The target is a GON domain-containing protein.

Target sequence: MGVRYEKEKEYLVSYCGSYCHTCDWHTGRIRKISRAALDMMKLYGGFRKQLEGKADPEEITRGLEVLSESGICSGCKAELEKDPETDRCAIRQCCAAKGLLLCSECPDFPCEMLATNPGVIRFGCLENLRQIGERGIERWIDEQWEKETGTSPGLGI

Starting minibinder: SDEILIARTKEYIMDIHKEIRKIRRNGGDSEIDKAIIAILRRALRKLYRRLRYLVRRHRKKKQ

This is the structural model for those sequences.
């Protein structure tokens, strides 16, 4: 029994090559970790002894509340459909304005704006785009799913 | 602060080195691979200059 990938596959990969299924904003991992930290703050009285003279536990709590209540990202393409006026990512704006599904489809690929973006570099987006170009998005997603569900440390990304 | 900027610059440099190594391990010989590496090497040169500047500026403040 396979996962359906037609339009859903396009929405699992951002314009820049980020894979939503492992993104901590999309999966809700940031929210979950922030909530767990809040629970620990309550259990240990804000860690007041450890934080004395170093940090304000009320500000830490406030920051974690913001993160724990931040929305789950639906993915760059879904978010753009919900609110076309959202404008936080120059890469998304450029790619969508050209009518492209991925930056790897652009005749200027790889451009400097994309290739030097710290998130693009940190999260392996360029490699994802290269592999998608070689294998097709459906096959590439199947490979990521296999790595996520049955693979130990040493993923190929 | 200079300490934060230095740390962030070092992380960025390390991430770029990791990306270049990954591209080379996975082939690294296509025209696209070469273009990406060229862009990343230019970015590295700028970042090493920035790191040296930040470190020098930080040392002057401590003197």
């Amino acid at each position: 029994m396979g996962v359906r990938y037609e339009k859903e596959k396009e929405y699992l990969v951002s314009y820049c090559g980020s894979y939503c299924h492992t993104c901590d904003w999309h999966t809700g991992r940031i929210r979950k970790i922030s909530r767990a930290a809040l629970d620990m703050m309550k259990l240990y009285g804000g860690f007041r002894k450890q934080l004395e003279g170093k940090a304000d536990p009320e500000e830490i709590t406030r920051g974690l509340e913001v993160l724990s209540e931040s929305g789950i990202c639906s993915g760059c393409k879904a978010e753009l459909e919900k609110d076309p006026e959202t404008d936080r990512c120059a890469i998304r704006q450029c790619c969508a304005a050209k009518g492209l599904l991925l930056c790897s489809e652009c005749p200027d690929f790889p451009c400097e704006m994309l290739a030097t973006n710290p998130g693009v570099i940190r999260f392996g987006c360029l490699e994802n785009l290269r592999q998608i170009g070689e294998r097709g998005i459906e096959r590439w997603i199947d490979e990521q799913w296999e790595k996520e569900t049955g693979t130990s440390p040493g993923l190929g990304i | 602060s200079d300490e934060i900027l230095i740390a962030r610059t070092k992380e960025y440099i390390m991430d770029i080195h990791k990306e270049i190594r990954k591209i080379r391990r996975n082939g690294g010989d296509s025209e696209i691979d070469k273009a990406i590496i060229a862009i990343l090497r230019r970015a590295l040169r700028k970042l090493y200059r920035r790191l040296r500047y930040l470190v020098r500026r930080h040392r002057k403040k401590k003197q």

All structures and outcomes here are computed predictions, untested by experiment.

## Step 1

Does the E19L+K62Q variant gain or lose predicted affinity? It gains. On the binder's first helix, Glu19 only grazes the target's Ile121, Gly124, Leu126 and Glu127, whereas Leu19 settles against Ile121. Leucine probably suits this largely nonpolar patch better than a carboxylate, although binder residues Lys22 and Asn26 lose their contacts with Glu127. Position 62 stays off the target. Both edits are kept in the template, the best design so far, on which each step builds.

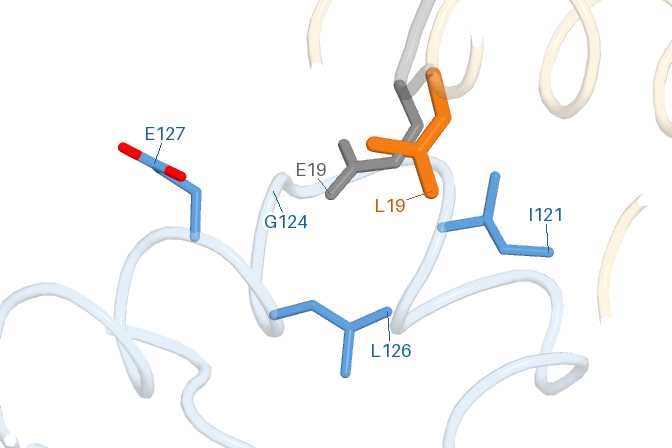
E19L beside target Ile121, Gly124, Leu126 and Glu127, with the old side chain gray, the new one orange and target residues blue. Each close-up shows one of several predicted models, with close polar atoms joined by dashes; the text goes by what most predictions agree on, which may be fewer bonds.

## Step 2

Is predicted binding lower or higher after I32V+A43E? Neither; it is essentially the same. On the second helix, Val32 covers the target's loop residues Phe109 and Pro110 just as isoleucine does. Glu43 reaches target Thr116 better than alanine but brings a negative charge near target Glu112, and these effects may cancel. The template stays.

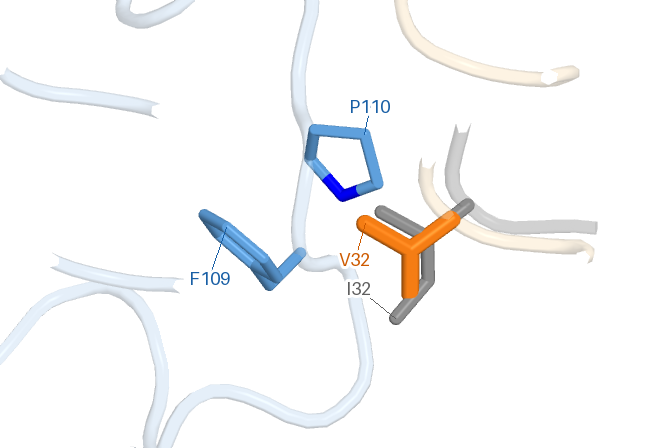
I32V with target Phe109 and Pro110.

## Step 3

How would you characterise the outcome of Y12F+N26S+I36M? Predicted binding is about unchanged. Phe12 gives up tyrosine's hydrogen bond to the target's Thr116 backbone but lies against Thr116, Asn117, Pro118 and Ile121. Ser26 hydrogen-bonds to target Arg130, and Met36 extends its reach to Phe109 and Arg130. Meanwhile binder Leu40 leaves Ile121, and binder Asp33 nears the like-charged Glu134. Gains and losses seem to balance, and nothing is kept.

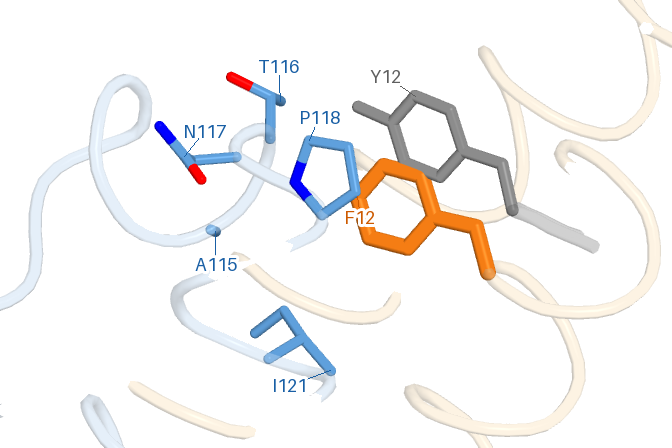
Y12F with target Ala115, Thr116, Asn117, Pro118 and Ile121.

## Step 4

Does E11K+D15E gain or lose affinity in the prediction? It loses. The template's Glu11 and Asp15, a turn apart on the first helix, both form salt bridges with target Arg122. Glu15 preserves its bridge, but Lys11 makes no lasting contact. Replacing an acidic partner of that arginine with a positive charge is the likelier cause, and both edits are dropped.

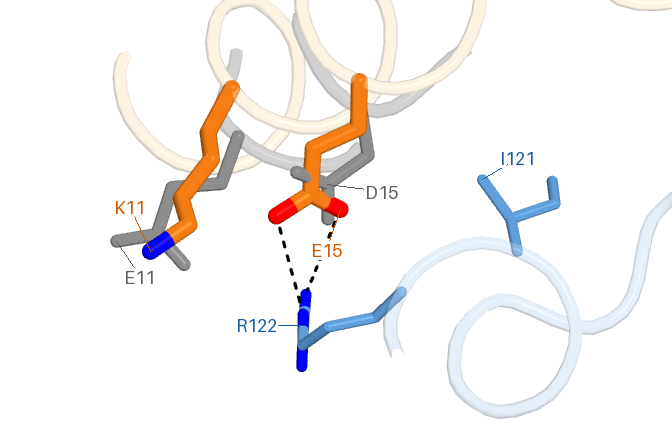
E11K and D15E with target Ile121 and Arg122.

## Step 5

Is modelled binding lower or higher after E11N+I16Y+N26H? Lower. Neutral Asn11 cannot maintain the salt bridge to target Arg122. Tyr16 retains isoleucine's contact with target Ile121 and hydrogen-bonds to the Thr116 backbone, but binder Tyr12 loses that same bond and Leu40 leaves Ile121. His26 makes no lasting contact. The missing bridge may again matter, and the template stands.

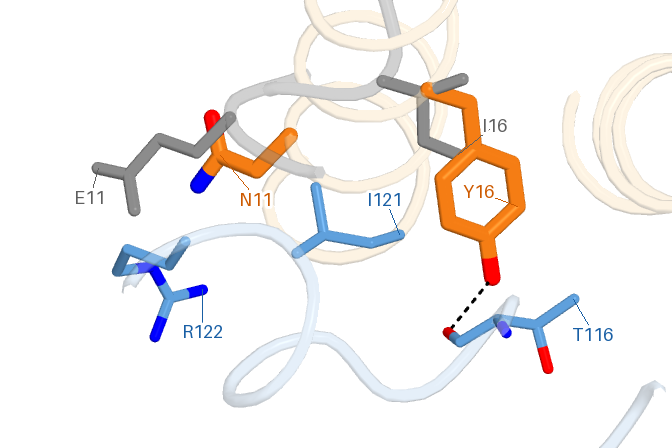
E11N and I16Y with target Thr116, Ile121 and Arg122.

## Step 6

What is the predicted outcome of A35W+I36Y? Greatly impaired binding, with no reliable placement on the target. In the template, Ala35 and Ile36 both rest on target Pro110, and Ile36 also meets Leu126. Two aromatic rings may be too bulky here, though there are no dependable new contacts to confirm it. Neither edit is kept.

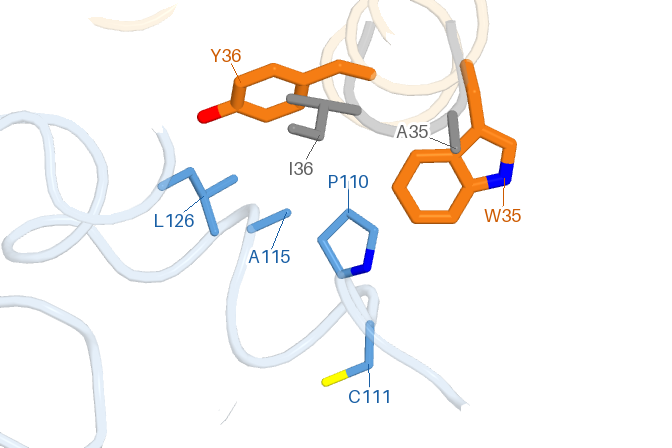
A35W and I36Y with target Pro110, Cys111, Ala115 and Leu126.

## Step 7

Does I16R+N26H+R42E gain or lose computed affinity? It loses heavily, and its bound position is uncertain. The binder's Asn26 and Arg42 have little or no contact to give up, but Ile16 sits against target Ile121. Putting a charged arginine into that hydrophobic contact is the most plausible culprit. The template is retained.

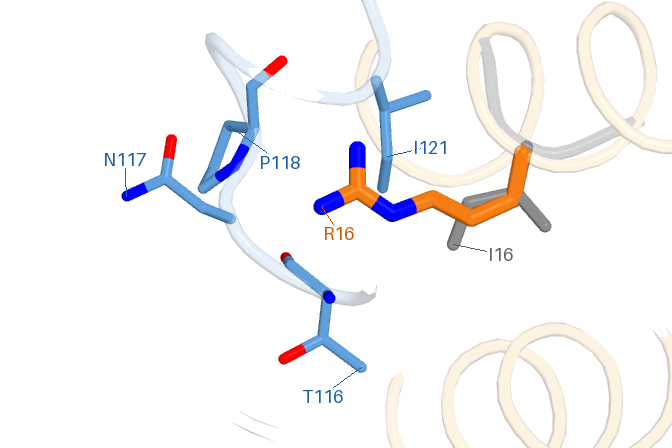
I16R laid onto the template's pose, with target Thr116, Asn117, Pro118 and Ile121.

## Step 8

Is predicted binding lower or higher after D15T+I16L? Much lower, with no trustworthy bound arrangement. Threonine lacks the charge that pairs Asp15 with target Arg122. Leucine remains hydrophobic but branches differently from isoleucine, which could alter the fit against target Ile121. Either edit may contribute, and both are discarded.

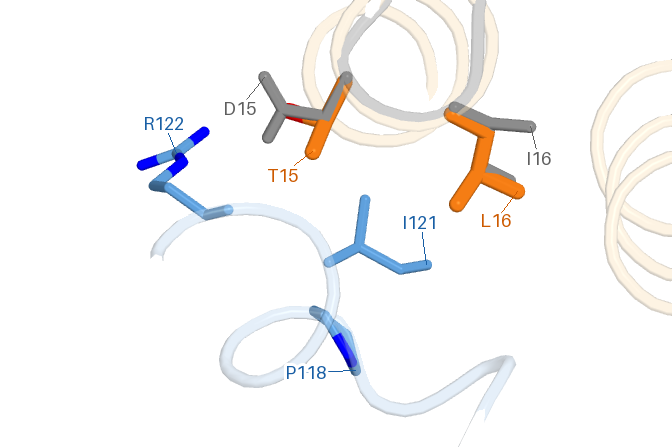
D15T and I16L laid onto the template's pose, with target Pro118, Ile121 and Arg122.

## Step 9

How does D15E+D33P fare? Predicted binding is severely impaired, and the variant cannot be placed with confidence. Glu15 can still bridge to target Arg122, as step 4 shows, and Asp33 only brushes target Arg130. Suspicion therefore falls on proline, which lacks a backbone NH and may distort the second helix. The template stays.

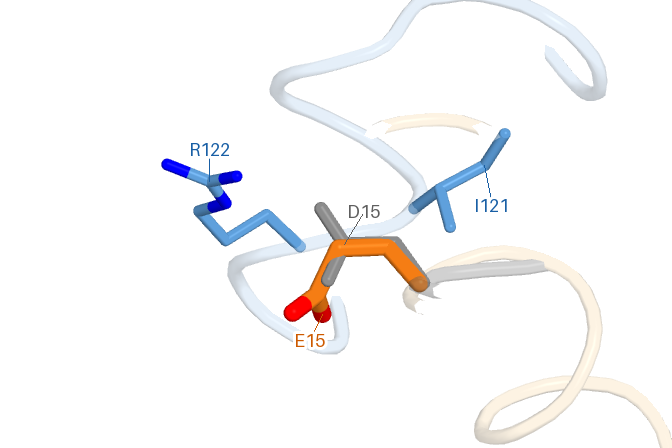
D15E laid onto the template's pose, with target Ile121 and Arg122.

## Step 10

Does I36T+I39S+K46H gain or lose predicted affinity? It loses a great deal, leaving no credible pose. In the template, Ile36 covers the target's Pro110 and Leu126, Ile39 meets Glu112 and Ala115, and Lys46 forms a salt bridge with Glu112. Two smaller polar residues and a mostly neutral histidine probably strip the second helix of much of its grip. None is kept.

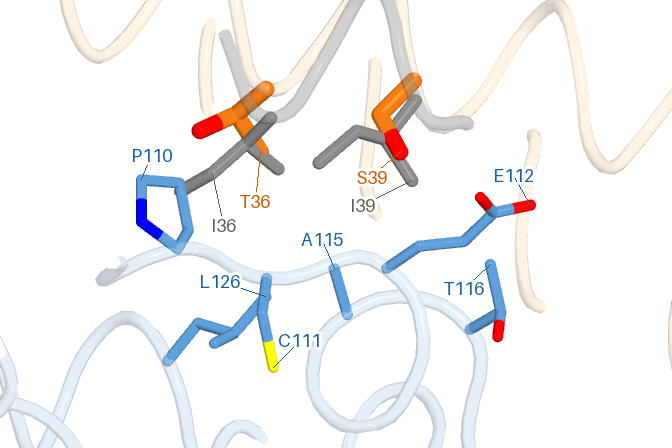
I36T and I39S laid onto the template's pose, with target Pro110, Cys111, Glu112, Ala115, Thr116 and Leu126.

## Step 11

Is computed binding lower or higher after I32V+I36L+A43K? Higher. Val32 holds the target's Phe109 and Pro110, Leu36 keeps Pro110, and Lys43 lies against Thr116, which alanine hardly reaches. Position 36 loosens from target Leu126 and binder Leu40 from Ile121, so contacts explain the gain only partly. Lysine may suit the neighbourhood of target Glu112 better than the glutamate of step 2, but its effect cannot be separated from that of Leu36. All three edits enter the template.

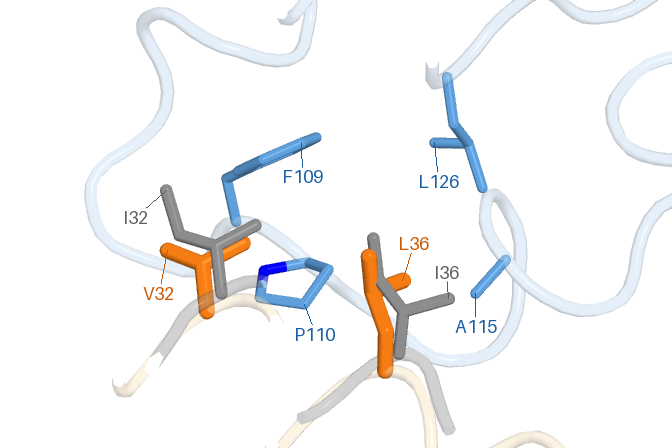
I32V and I36L with target Phe109, Pro110, Ala115 and Leu126.

## Step 12

How would you characterise E11T+D33N+L40F? Predicted binding is impaired. Phe40 makes fuller contact with the target's Ala115 and Ile121 than leucine does, while position 33 stays disengaged. Thr11, however, forfeits the salt bridge to target Arg122, which may outweigh the added packing. The template is unchanged.

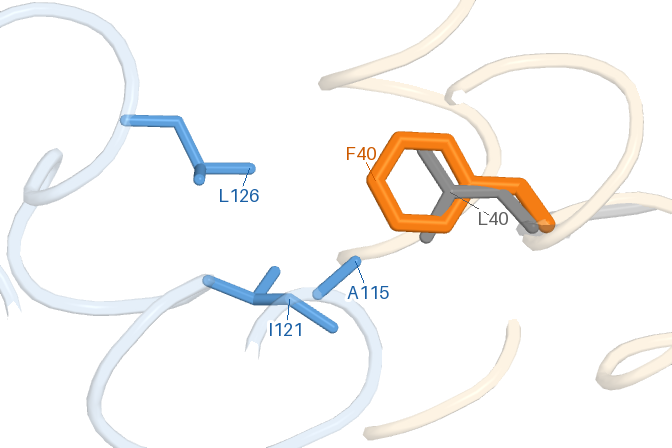
L40F with target Ala115, Ile121 and Leu126.

## Step 13

Does I4F+A35K gain or lose modelled affinity? It gains. Lys35 retains alanine's contact with target Pro110 and adds a hydrogen bond to the backbone of Asp108. Its long, flexible side chain seems well suited to lying along this loop and reaching a carbonyl. Position 4 is off the interface with either residue, so Lys35 is the likelier contributor. Both edits are carried forward.

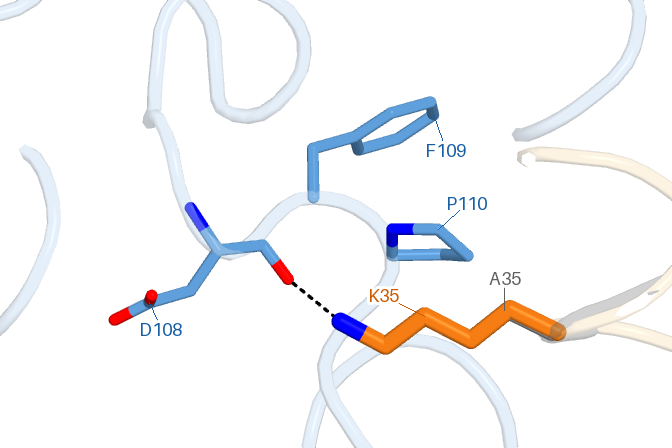
A35K with target Asp108, Phe109 and Pro110.

## Step 14

Is predicted binding lower or higher after K35S+L40N? Far lower, with no reliable complex. Serine is probably too short to reproduce Lys35's bond to target Asp108. Yet earlier templates manage with alanine there, so Asn40 is also suspect. Although Leu40 only skims the target's Ala115 and Ile121, a polar amide may fit that nonpolar setting poorly. Both edits are dropped.

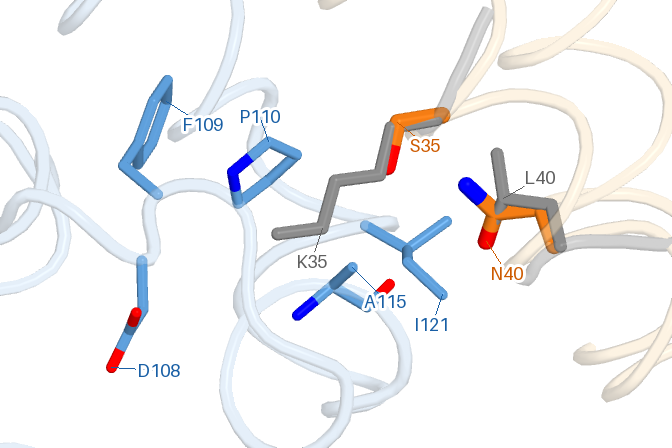
K35S and L40N laid onto the template's pose, with target Asp108, Phe109, Pro110, Ala115 and Ile121.

## Step 15

What outcome is predicted for E11R+L36M? Impaired binding. Arg11 touches target Arg122 but cannot form a salt bridge with it. In the current template Leu36 meets the target's Pro110, Ala115 and Leu126, and Met36 loses Ala115. A new bridge from binder Asp33 to target Arg130 does not rescue the variant. Since methionine appears tolerated in step 3, the charge reversal is the likelier cause. The template stands.

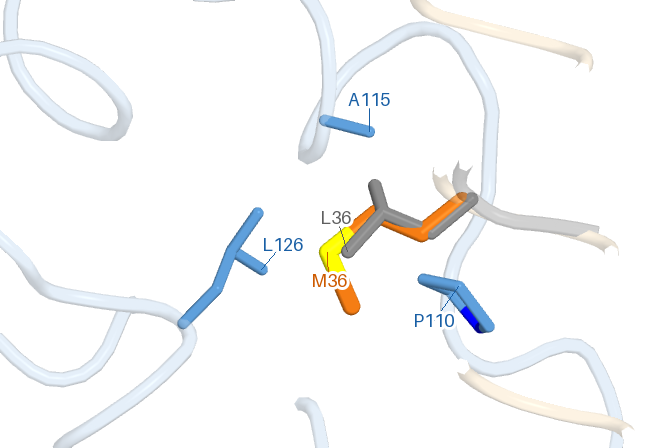
L36M with target Pro110, Ala115 and Leu126.

## Step 16

Does D15A+L36Y+K43F gain or lose predicted affinity? It loses sharply. Ala15 cannot pair with target Arg122, and binder Glu11 loses its bridge too. Tyr36 keeps the target's Ala115 and Leu126 but leaves Pro110. Phe43 retains Thr116 and, along with binder Leu40, gains Ile121. That extra hydrophobic contact apparently cannot replace both salt bridges and the contact with the proline. No edit is kept.

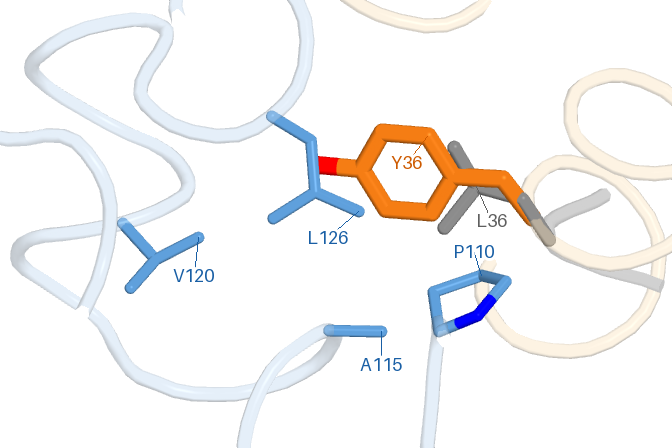
L36Y with target Pro110, Ala115, Val120 and Leu126.

## Step 17

Is modelled binding lower or higher after D29K+A38R+K60R? Neither; it is much the same. Position 29, in the binder's connecting loop, and positions 38 and 60, on the second helix, make no lasting target contact before or after. Binder Arg42 gains a salt bridge with target Glu112 without evident benefit. The template stays.

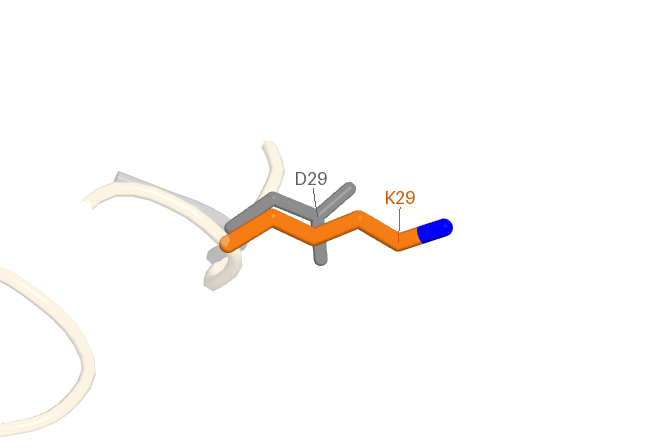
D29K, with no target residue close enough to be drawn.

## Step 18

How would you characterise the outcome of K35R+I39V+K43T? Predicted binding is greatly impaired. Arg35 stays on target Pro110 but bonds to the backbone of Phe109 instead of Asp108. Val39 keeps target Ala115 and loses Glu112, while Thr43 still meets Thr116. Binder Leu19 also leaves Ile121, and Val32 leaves Pro110. These conservative-looking edits may together shift how both helices sit, and none is adopted.

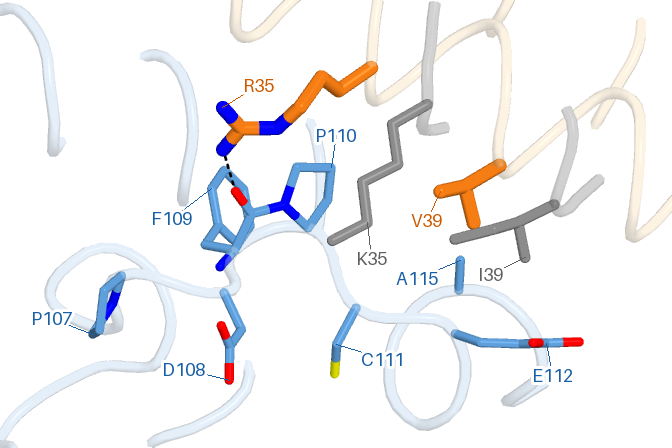
K35R and I39V with target Pro107, Asp108, Phe109, Pro110, Cys111, Glu112 and Ala115.

## Step 19

Does F4I+M14A+L19Y gain or lose computed affinity? It loses. Tyr19 rests on target Leu126 instead of Ile121, suggesting that the larger ring fits leucine's place poorly. Binder Asp33 gains a bridge to target Arg130, but the variant still falls short. Positions 4 and 14 stay off the interface, though indirect effects remain possible. The template is retained.

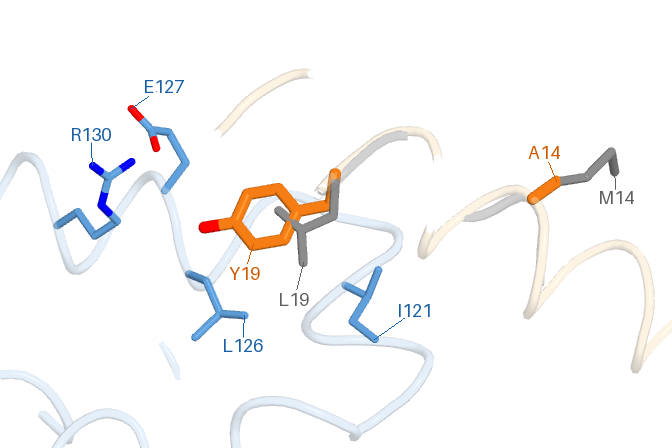
M14A and L19Y with target Ile121, Leu126, Glu127 and Arg130.

## What the predictions favor

The best design is the template from step 13, carrying I4F+E19L+I32V+A35K+I36L+A43K+K62Q. It is predicted to bind far better than the start, with a confidently modelled interface.

Final sequence: SDEFLIARTKEYIMDIHKLIRKIRRNGGDSEVDKKLIAILRRKLRKLYRRLRYLVRRHRKKQQ

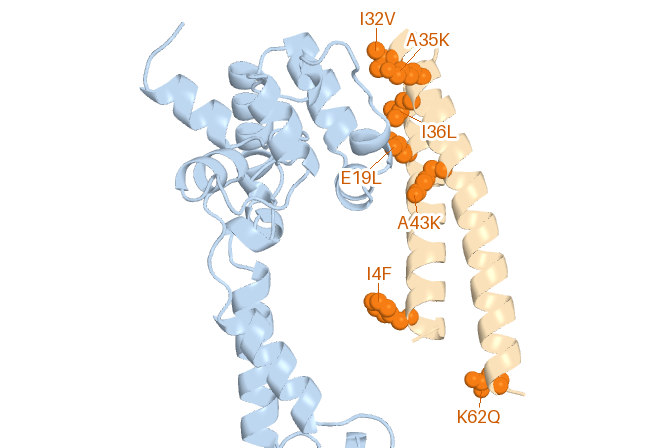
The final complex, with the target pale blue, the binder pale orange and side chains that differ from the start as orange spheres.

On the binder's first helix, the predictions favor two acids, Glu11 and Asp15, facing target Arg122. Every variant that changes either does worse, though always with other edits present. Aliphatic Ile16 and Leu19 cover target Ile121. Tyr12 meets the target's Pro118 and Thr116 backbone, and phenylalanine appears tolerable there.

On the second helix, they favor valine or isoleucine at 32 against the target's Phe109 and Pro110, a medium-sized hydrophobe such as leucine at 36 among Pro110, Ala115 and Leu126, and isoleucine at 39 against Glu112 and Ala115. Lysine is the favored residue both at 35, reaching the target's Asp108 backbone, and at 43, lying along Thr116.

Because the edits come in groups, the warnings are inferences. The predictions argue against neutral or positive residues at binder positions 11 and 15, arginine or tyrosine at 16, tyrosine at 19 or 36, tryptophan at 35, small polar residues at 36, 39 or 40, and proline at 33. Adding positive charge away from the interface shows no predicted benefit.